Nanobody design against a Pseudovibrio IS66 zinc-finger domain protein

The target is the transposase IS66 zinc-finger binding domain-containing protein from an unclassified Pseudovibrio.

Target sequence: MENRPVTLADLKELDAPVRAHCNNCQNADYVSTEGMPEDTIVIYIARKLRCSRCGSKDVTSRPCYQHMVPQHPQETSQR

Starting nanobody, numbered sequentially along the chain: QVQLQESGGGLVQAGGSLRLSCAASGGISSEYTMGWFRQAPGKEREFVAASRLSDGITYYADSVRGRFTISRDNAKNTVYLEMNSLKPEDTAVYYCAALEIPEGTIYYEDDYDFWGQGTQVTVSS

Predicted starting complex, target first:
């Protein structure tokens, strides 16, 4: 696989949401990607974001894998 | 339904000052953030400044910080943009916008729900 940033297309395969984090006040939230192109780079989504708690633009965005659904029941049941 | 009306635009010499006003009607409340965007010909609309009506917290684009001041008058549901040290680059149509922003969210800063018709600001050299 080419060494490239994670895109929304990559997350669609895993059904993983995007999570944003405010580096100034530690606020965090899920952000919608509805209607965004699938080639959108996940870490660049943060450039469009602002924290409502402190008003900062110092935000990061990343895939959130902690809430992934199991891909196949066989993987869960066979382990 | 929320309606927004801008005023105060016009022609000014570089280095001069203008004050824009935006009056809101039709159900605006202190839970809203009101702000200003601008769009120059051939360019994308860009964020300028905003004020959260509940507590008066303010946000500014880096390009205007220190030159522009946003303020609010909650009794009139109005926000003001005091623009000082104006430059030809500030020439644009200025739009008032409003969004109810849930507490504790991280949101798309350009994704406001209600927009005014715009007021032209022209800065000549």
């Amino acid at each position: 696989m080419e060494n490239r940033p994670v895109t929304l297309a990559d997350l669609k395969e895993l059904d993983a949401p995007v999570r944003a984090h405010c580096n100034n006040c530690q606020n965090a939230d899920y952000v919608s990607t509805e209607g965004m192109p699938e080639d959108t780079i996940v870490i660049y989504i943060a450039r469009k974001l602002r924290c409502s708690r402190c008003g900062s633009k110092d935000v990061t965005s990343r895939p959130c894998y902690q809430h992934m659904v199991p891909q196949h029941p066989q993987e869960t049941s066979q382990r | 339904q929320v309606q927004l009306q801008e005023s105060g635009g016009g022609l000014v010499q570089a280095g001069g000052s203008l004050r824009l006003s935006c009056a809101a009607s039709g159900g605006i409340s202190s839970e809203y953030t009101m702000g200003w965007f601008r769009q120059a010909p051939g360019k994308e609309r860009e964020f300028v400044a905003a004020s959260r009506l509940s507590d008066g917290i303010t946000y500014y684009a880096d390009s205007v910080r220190g030159r522009f001041t946003i303020s609010r008058d909650n009794a009139k549901n109005t926000v003001y943009l005091e623009m000082n040290s104006l430059k030809p680059e500030d020439t644009a149509v200025y739009y008032c916008a409003a969004l109810e922003i849930p507490e504790g969210t991280i949101y798309y800063e350009d994704d406001y729900d209600f927009w005014g018709q715009g007021t032209q600001v022209t800065v000549s050299s």

All structures and outcomes here are computed, not measured, and real binding may differ.

1. Does I57L/I106T make the binder stick better to the target? Prediction: No, it makes binding much worse. In the starting design, Ile57 in CDR2 only grazes target Arg53 and Cys54, while Ile106 in CDR3 rests on a largely nonpolar target patch including Ala20, Ala28 and Leu49. The variant has no reliable modelled pose. Smaller, polar threonine plausibly suits that patch poorly, although the replacements are not separated. The starting design remains the current lead.

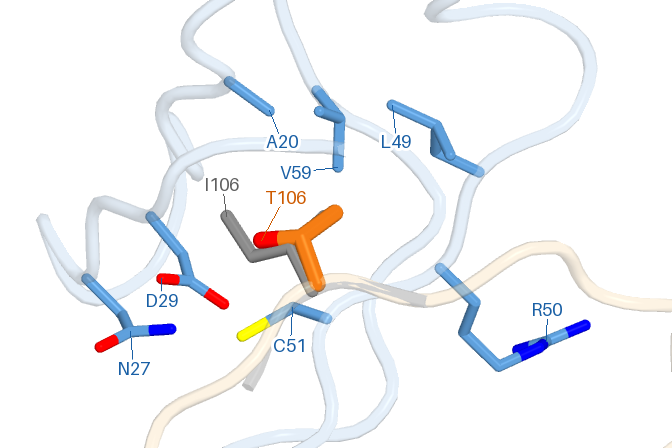
I106T near target Ala20, Asp29 and Leu49, with the old side chain gray, the new one orange and target residues blue. Here and below, any dashes link polar atoms that lie close in one sampled model; the description keeps to bonds found in a majority of the models.

2. What is the expected binding outcome of G104N? Prediction: Probably about unchanged. This CDR3 position hydrogen-bonds through its backbone to target Asn27 and Ser52, which asparagine does as well as glycine. Nearby, binder Thr105 trades a hydrogen bond to target Ser52 for one to Asp29, and binder Ile106 loses its packing on target Asn27 and its bond to Asp29. The replacement is not kept.

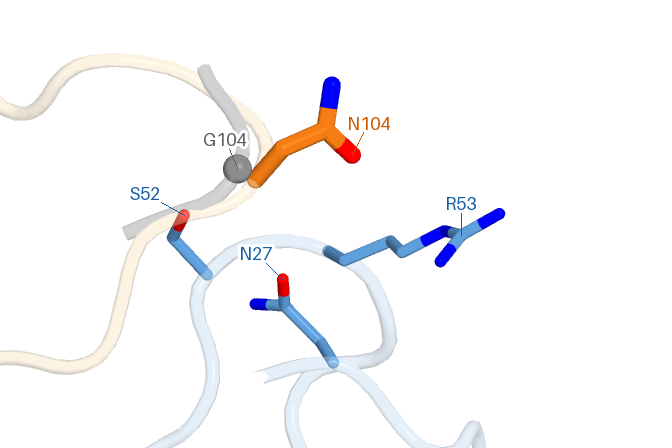
G104N with target Asn27, Ser52 and Arg53.

3. Where does I101F/E109D stand relative to the current lead? Prediction: Behind it in binding. Both replacements lie in CDR3. Phe101 packs against target Ser52, which isoleucine only brushed. Asp109 keeps glutamate's salt bridges to target Arg50 and Lys57, but packs on Arg50 instead of Lys57. The shorter acid may fit less well, though this step cannot assign the loss to either replacement.

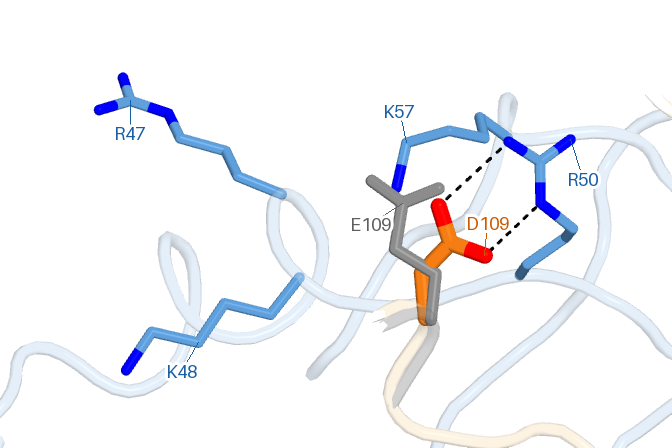
E109D with target Lys48, Arg50 and Lys57.

4. Is Y59N worse at binding than the current lead? Prediction: No, they are comparable. Tyr59 in CDR2 lies against target Arg50 and Gly55. Asparagine preserves that packing and adds a hydrogen bond to Arg50, which may compensate for the missing ring. The current lead keeps tyrosine.

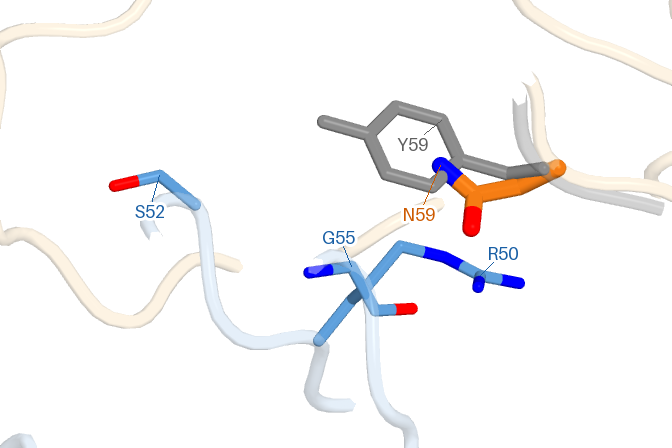
Y59N with target Arg50, Ser52 and Gly55.

5. Might I57F/G104N be expected to bind more poorly? Prediction: No, it should bind better. Phe57 packs on target Cys54, which isoleucine hardly reached, and Asn104 adds a hydrogen bond to target Arg53. Binder Tyr59 also gains packing and a hydrogen bond at target Ser52. Because G104N alone made little difference, the gain probably needs the larger ring at 57, alone or together with asparagine. This variant becomes the current lead.

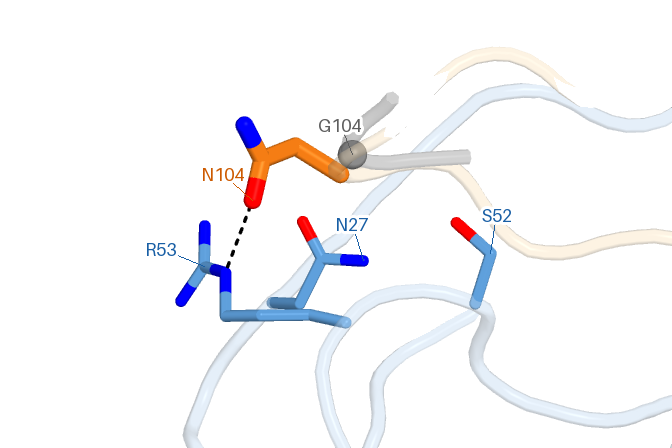
G104N beside target Asn27, Ser52 and Arg53.

6. Does F57I/Y59G improve binding? Prediction: No, it weakens binding greatly. The restored Ile57 still packs on target Cys54, but Gly59 gives up tyrosine's contacts with target Ser52 and Gly55 and only skims Arg50. This variant is the step 2 design plus Y59G, and that design matched the start, so removing the side chain at 59 probably accounts for much of the drop.

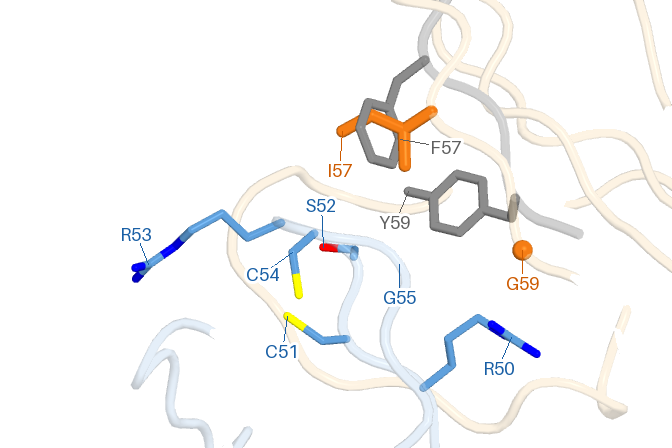
F57I/Y59G with target Arg50, Ser52, Cys54 and Gly55.

7. What binding outcome is expected from Y107F/Y108E? Prediction: Probably greatly diminished binding. In the current lead's CDR3, Tyr107 pairs backbone to backbone with target Arg50, and Tyr108 covers target Val31, Met36, Ile45, Lys48 and Leu49. In the variant, Glu108 takes over the Arg50 pairing, while Phe107 moves onto target Ala20, Asp29, Val31 and Leu49. The loop appears to slip by one residue, perhaps because glutamate is ill suited to the mostly greasy surface under Tyr108.

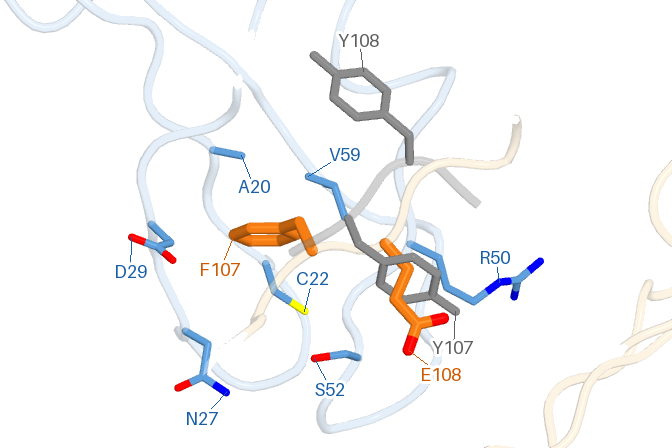
Y107F/Y108E with target Ala20, Asp29, Arg50 and Ser52.

8. How does T105I/Y108F compare with the current lead? Prediction: It falls far behind in binding. Thr105 in CDR3 hydrogen-bonds to target Asp29, and Tyr108 to the backbone of target Ser32. Each replacement removes a hydroxyl group, and the model cannot place the variant with confidence. Losing either polar link could matter, but their shares are unknown.

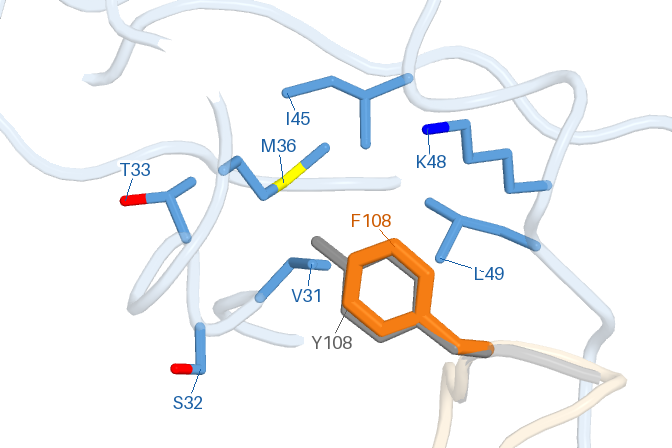
Y108F with target Val31, Ser32, Ile45 and Leu49.

9. Is R52V/I106P a worse binder than the current lead? Prediction: Yes, far worse. Binder Arg52 in CDR2 hydrogen-bonds to the backbone of target Ser52, which a valine side chain cannot do. Proline at 106 would cover less of the target patch around Ala20, Cys22 and Leu49, and could distort the loop's backbone. No dependable pose emerges, and either replacement could be responsible.

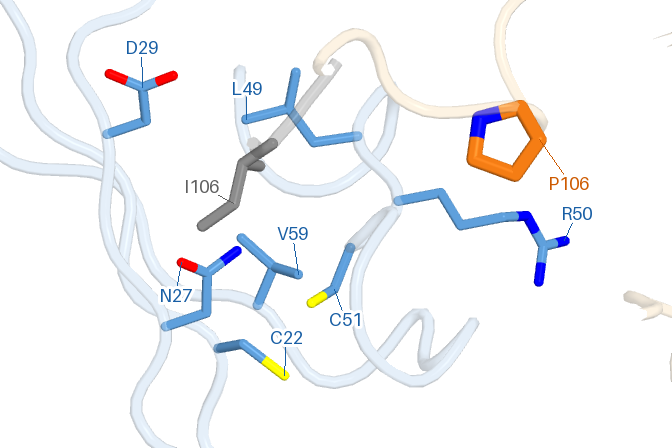
I106P laid onto the earlier design's pose, with target Cys22, Asp29 and Leu49.

10. Should poorer binding be expected from L99R? Prediction: No, it should bind better. Neither leucine nor arginine at this CDR3 position makes lasting contact with the target. The only new contact is between binder Phe57 and target Gly55. An indirect effect on loop shape is possible, but the contacts do not explain the gain. Arg99 joins the current lead.

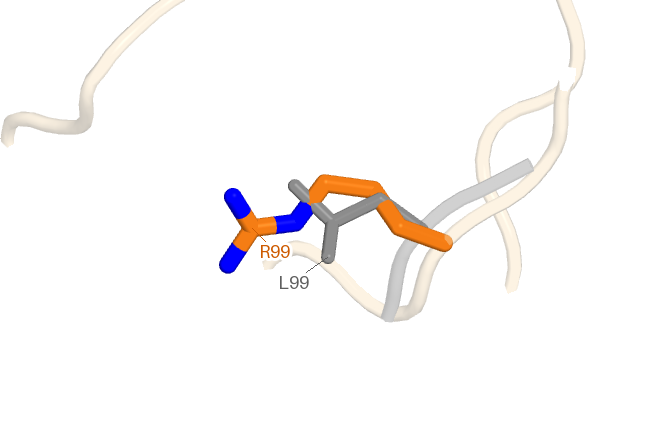
L99R, with no target residue close enough to be drawn.

11. Does T33K/E109D help the binder hold the target? Prediction: No, binding becomes much worse. Position 33 in CDR1 stays clear of the target with either residue. Asp109 keeps the salt bridge to target Arg50 but loses both the bridge and the packing at Lys57. Binder Phe57 also leaves target Cys54, and binder Tyr59 leaves Gly55. Aspartate's shorter reach may contribute, as may an indirect effect of Lys33.

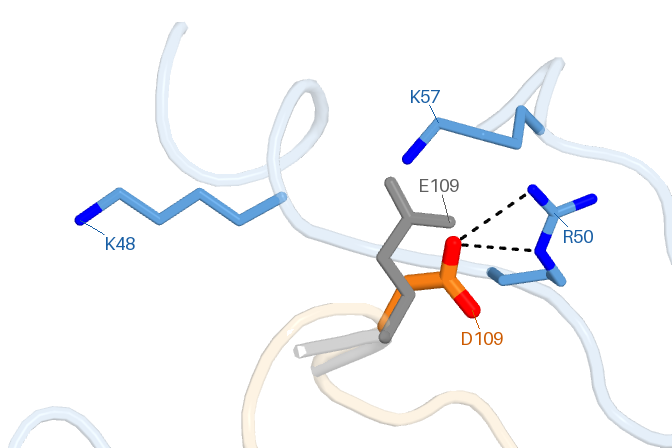
E109D with target Lys48, Arg50 and Lys57.

12. What is the likely effect of Y59D/Y107H on binding? Prediction: Probably a large loss. Both tyrosines lie against target Arg50, and both also engage target Ser52. The replacements are smaller and more polar, and the variant has no trustworthy pose. Aspartate might seem a natural partner for arginine, but its charge apparently cannot make up for giving up these rings together.

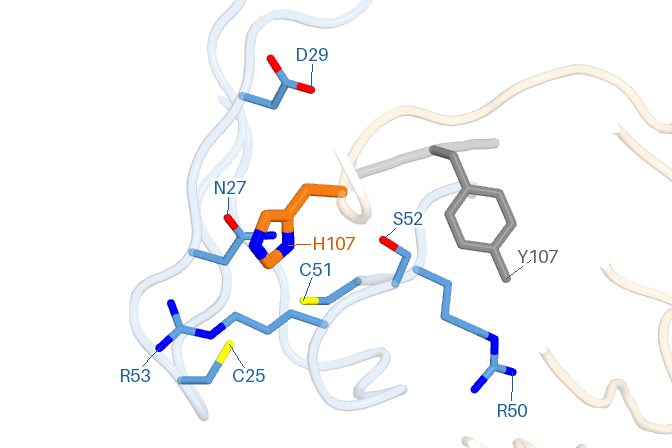
Y107H laid onto the earlier design's pose, with target Asn27, Arg50 and Ser52.

13. Where does E31L stand against the current lead? Prediction: Level with it in binding. This CDR1 position has no persistent target contact as glutamate or leucine, which probably explains why its charge matters little. Binder Ile106 regains a backbone hydrogen bond to target Asp29, without evident benefit. Glu31 stays.

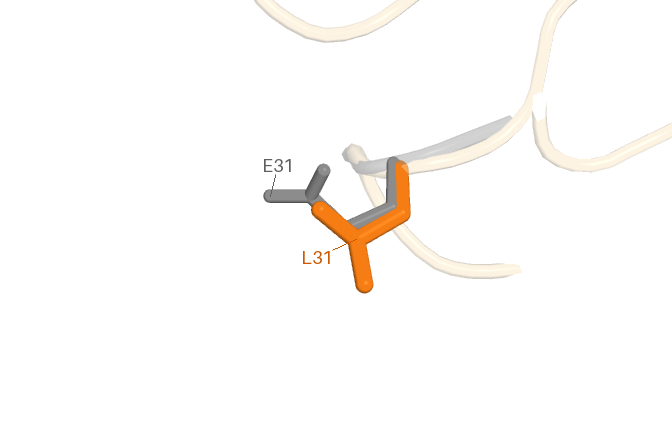
E31L, with no target residue near enough to be drawn.

14. Does T105K bind worse than the current lead? Prediction: No, the two are comparable. Lysine replaces threonine's hydrogen bond to target Asp29 with a salt bridge and packing, and retains the backbone bonds to target Asn27 and Ser52. Binder Ile106 adds contacts with target Asp29 and Val59. One polar partner for Asp29 seems to serve about as well as the other, and Thr105 stays.

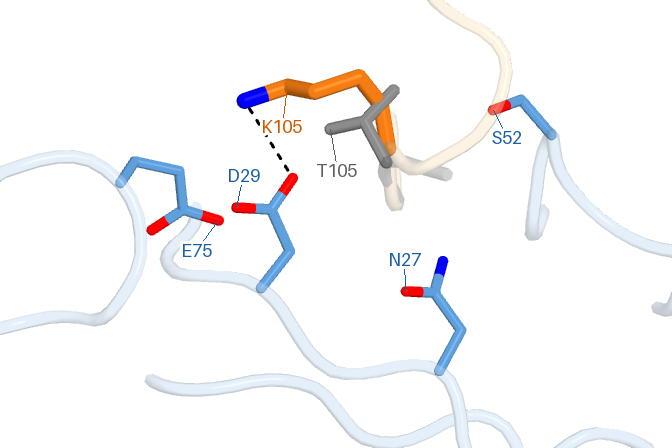
T105K with target Asn27, Asp29 and Ser52.

15. Might I106N/E109R bind the target more poorly? Prediction: Yes, far poorer binding is expected. Asparagine brings a polar amide to the target patch that Ile106 covers, around Ala20, Ala28 and Leu49. Arginine puts a positive charge where Glu109 pairs with target Arg50 and Lys57. The model finds no convincing pose, and either mismatch might be enough.

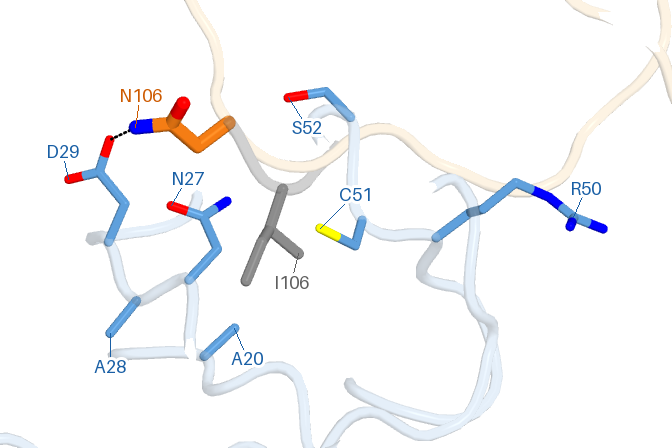
I106N with target Ala20, Ala28, Asp29 and Cys51.

16. Does E109D alone make the binder stick better? Prediction: No, it makes binding worse. Aspartate retains the backbone pairing with target Lys48 and the salt bridges to Arg50 and Lys57, but its packing shifts from Lys57 to Arg50. With the replacement isolated, charge looks insufficient: glutamate's extra methylene probably lets it lie along Lys57 and meet both charges more comfortably. This may explain part of the losses in steps 3 and 11.

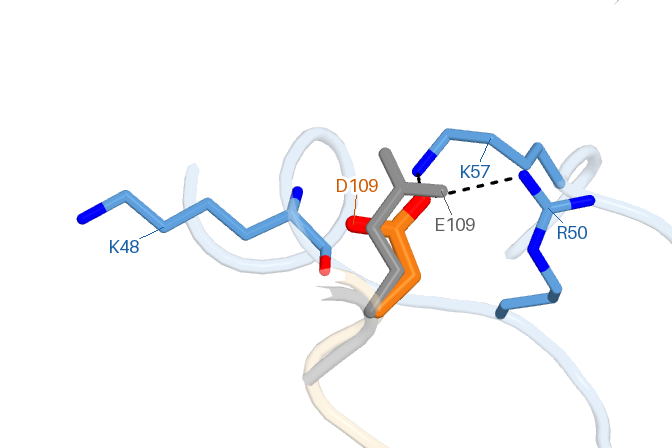
E109D on its own, with target Lys48, Arg50 and Lys57.

17. What is the expected outcome of I101L/E103Q? Prediction: Probably improved binding. Ile101 and Glu103 in CDR3 make only glancing contact with target Ser52. Leu101 packs against it, while Gln103 forms backbone hydrogen bonds to target Ser52 and Arg53. Binder Ile106 also recovers its bond to target Asp29. The pair seems to seat the loop more closely, though neither replacement can be credited separately. Both enter the current lead.

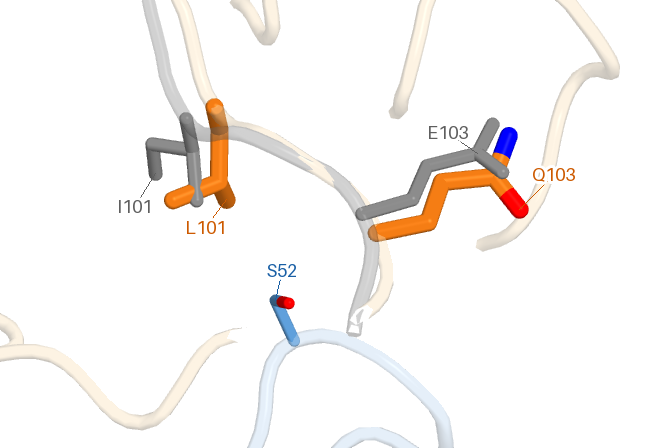
I101L/E103Q with target Ser52.

18. Where does Y59K/E109I stand relative to the current lead? Prediction: Far behind it in binding. Lys59 loses tyrosine's hold on target Ser52 and scarcely meets Arg50 and Gly55. Ile109 keeps the backbone pairing with target Lys48 and packs on Arg50, but cannot form the salt bridges to Arg50 and Lys57. Adding a positive charge and removing a negative one beside this basic surface probably both hurt.

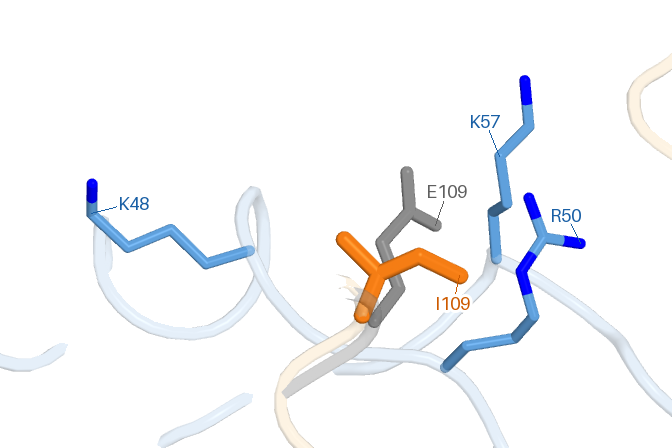
E109I with target Lys48, Arg50 and Lys57.

19. Is E109R worse at binding than the current lead? Prediction: Yes, much worse. Glu109 bridges to target Arg50 and Lys57, whereas the arginine variant yields no credible pose. Repulsion between like charges is the likely reason, and charge reversal alone could have been enough to produce the result in step 15.

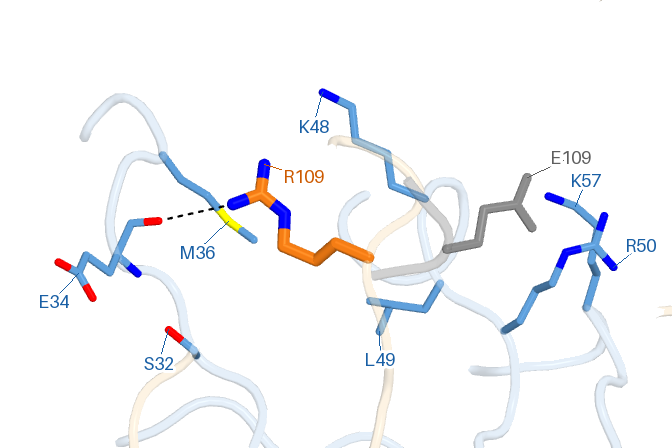
E109R with target Lys48, Arg50 and Lys57.

The best design overall is the one from step 17, carrying I57F/L99R/I101L/E103Q/G104N. It has a confidently modelled interface and is predicted to bind far better than the start.

Final sequence: QVQLQESGGGLVQAGGSLRLSCAASGGISSEYTMGWFRQAPGKEREFVAASRLSDGFTYYADSVRGRFTISRDNAKNTVYLEMNSLKPEDTAVYYCAARELPQNTIYYEDDYDFWGQGTQVTVSS

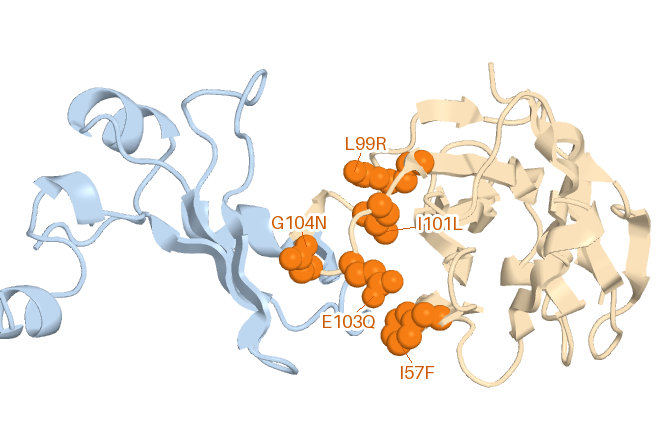
The whole final complex, with the target pale blue, the binder pale orange and side chains that differ from the start as orange spheres.

The predictions favor a binder whose CDR3 runs along target Lys48 to Arg53, secured by backbone hydrogen bonds. The clearest side-chain preference is glutamate at binder position 109, facing target Arg50 and Lys57: aspartate is poorer and arginine far poorer. They also favor keeping nonpolar Ile106 against target Ala20, Ala28 and Leu49, Tyr107 against Arg50 and Ser52, and Tyr108 against Val31, Ile45 and Leu49, although that evidence comes from paired replacements. Binder position 105 accepts threonine or lysine as a partner for target Asp29.

Around this core, the predictions favor binder Phe57 on target Cys54, accompanied by Asn104, and the binder pair Leu101 and Gln103 near target Ser52. Binder Arg99 helps without a direct contact, and binder Arg52 is worth retaining for its bond to target Ser52. Binder position 59 seems to need a side chain that lies against target Arg50 and Gly55, such as tyrosine or, in the starting design, asparagine. They argue against glycine or a charged residue at 59, polar residues or proline at 106, giving up the tyrosines at 107 and 108, and shortening, removing or reversing the acid at 109.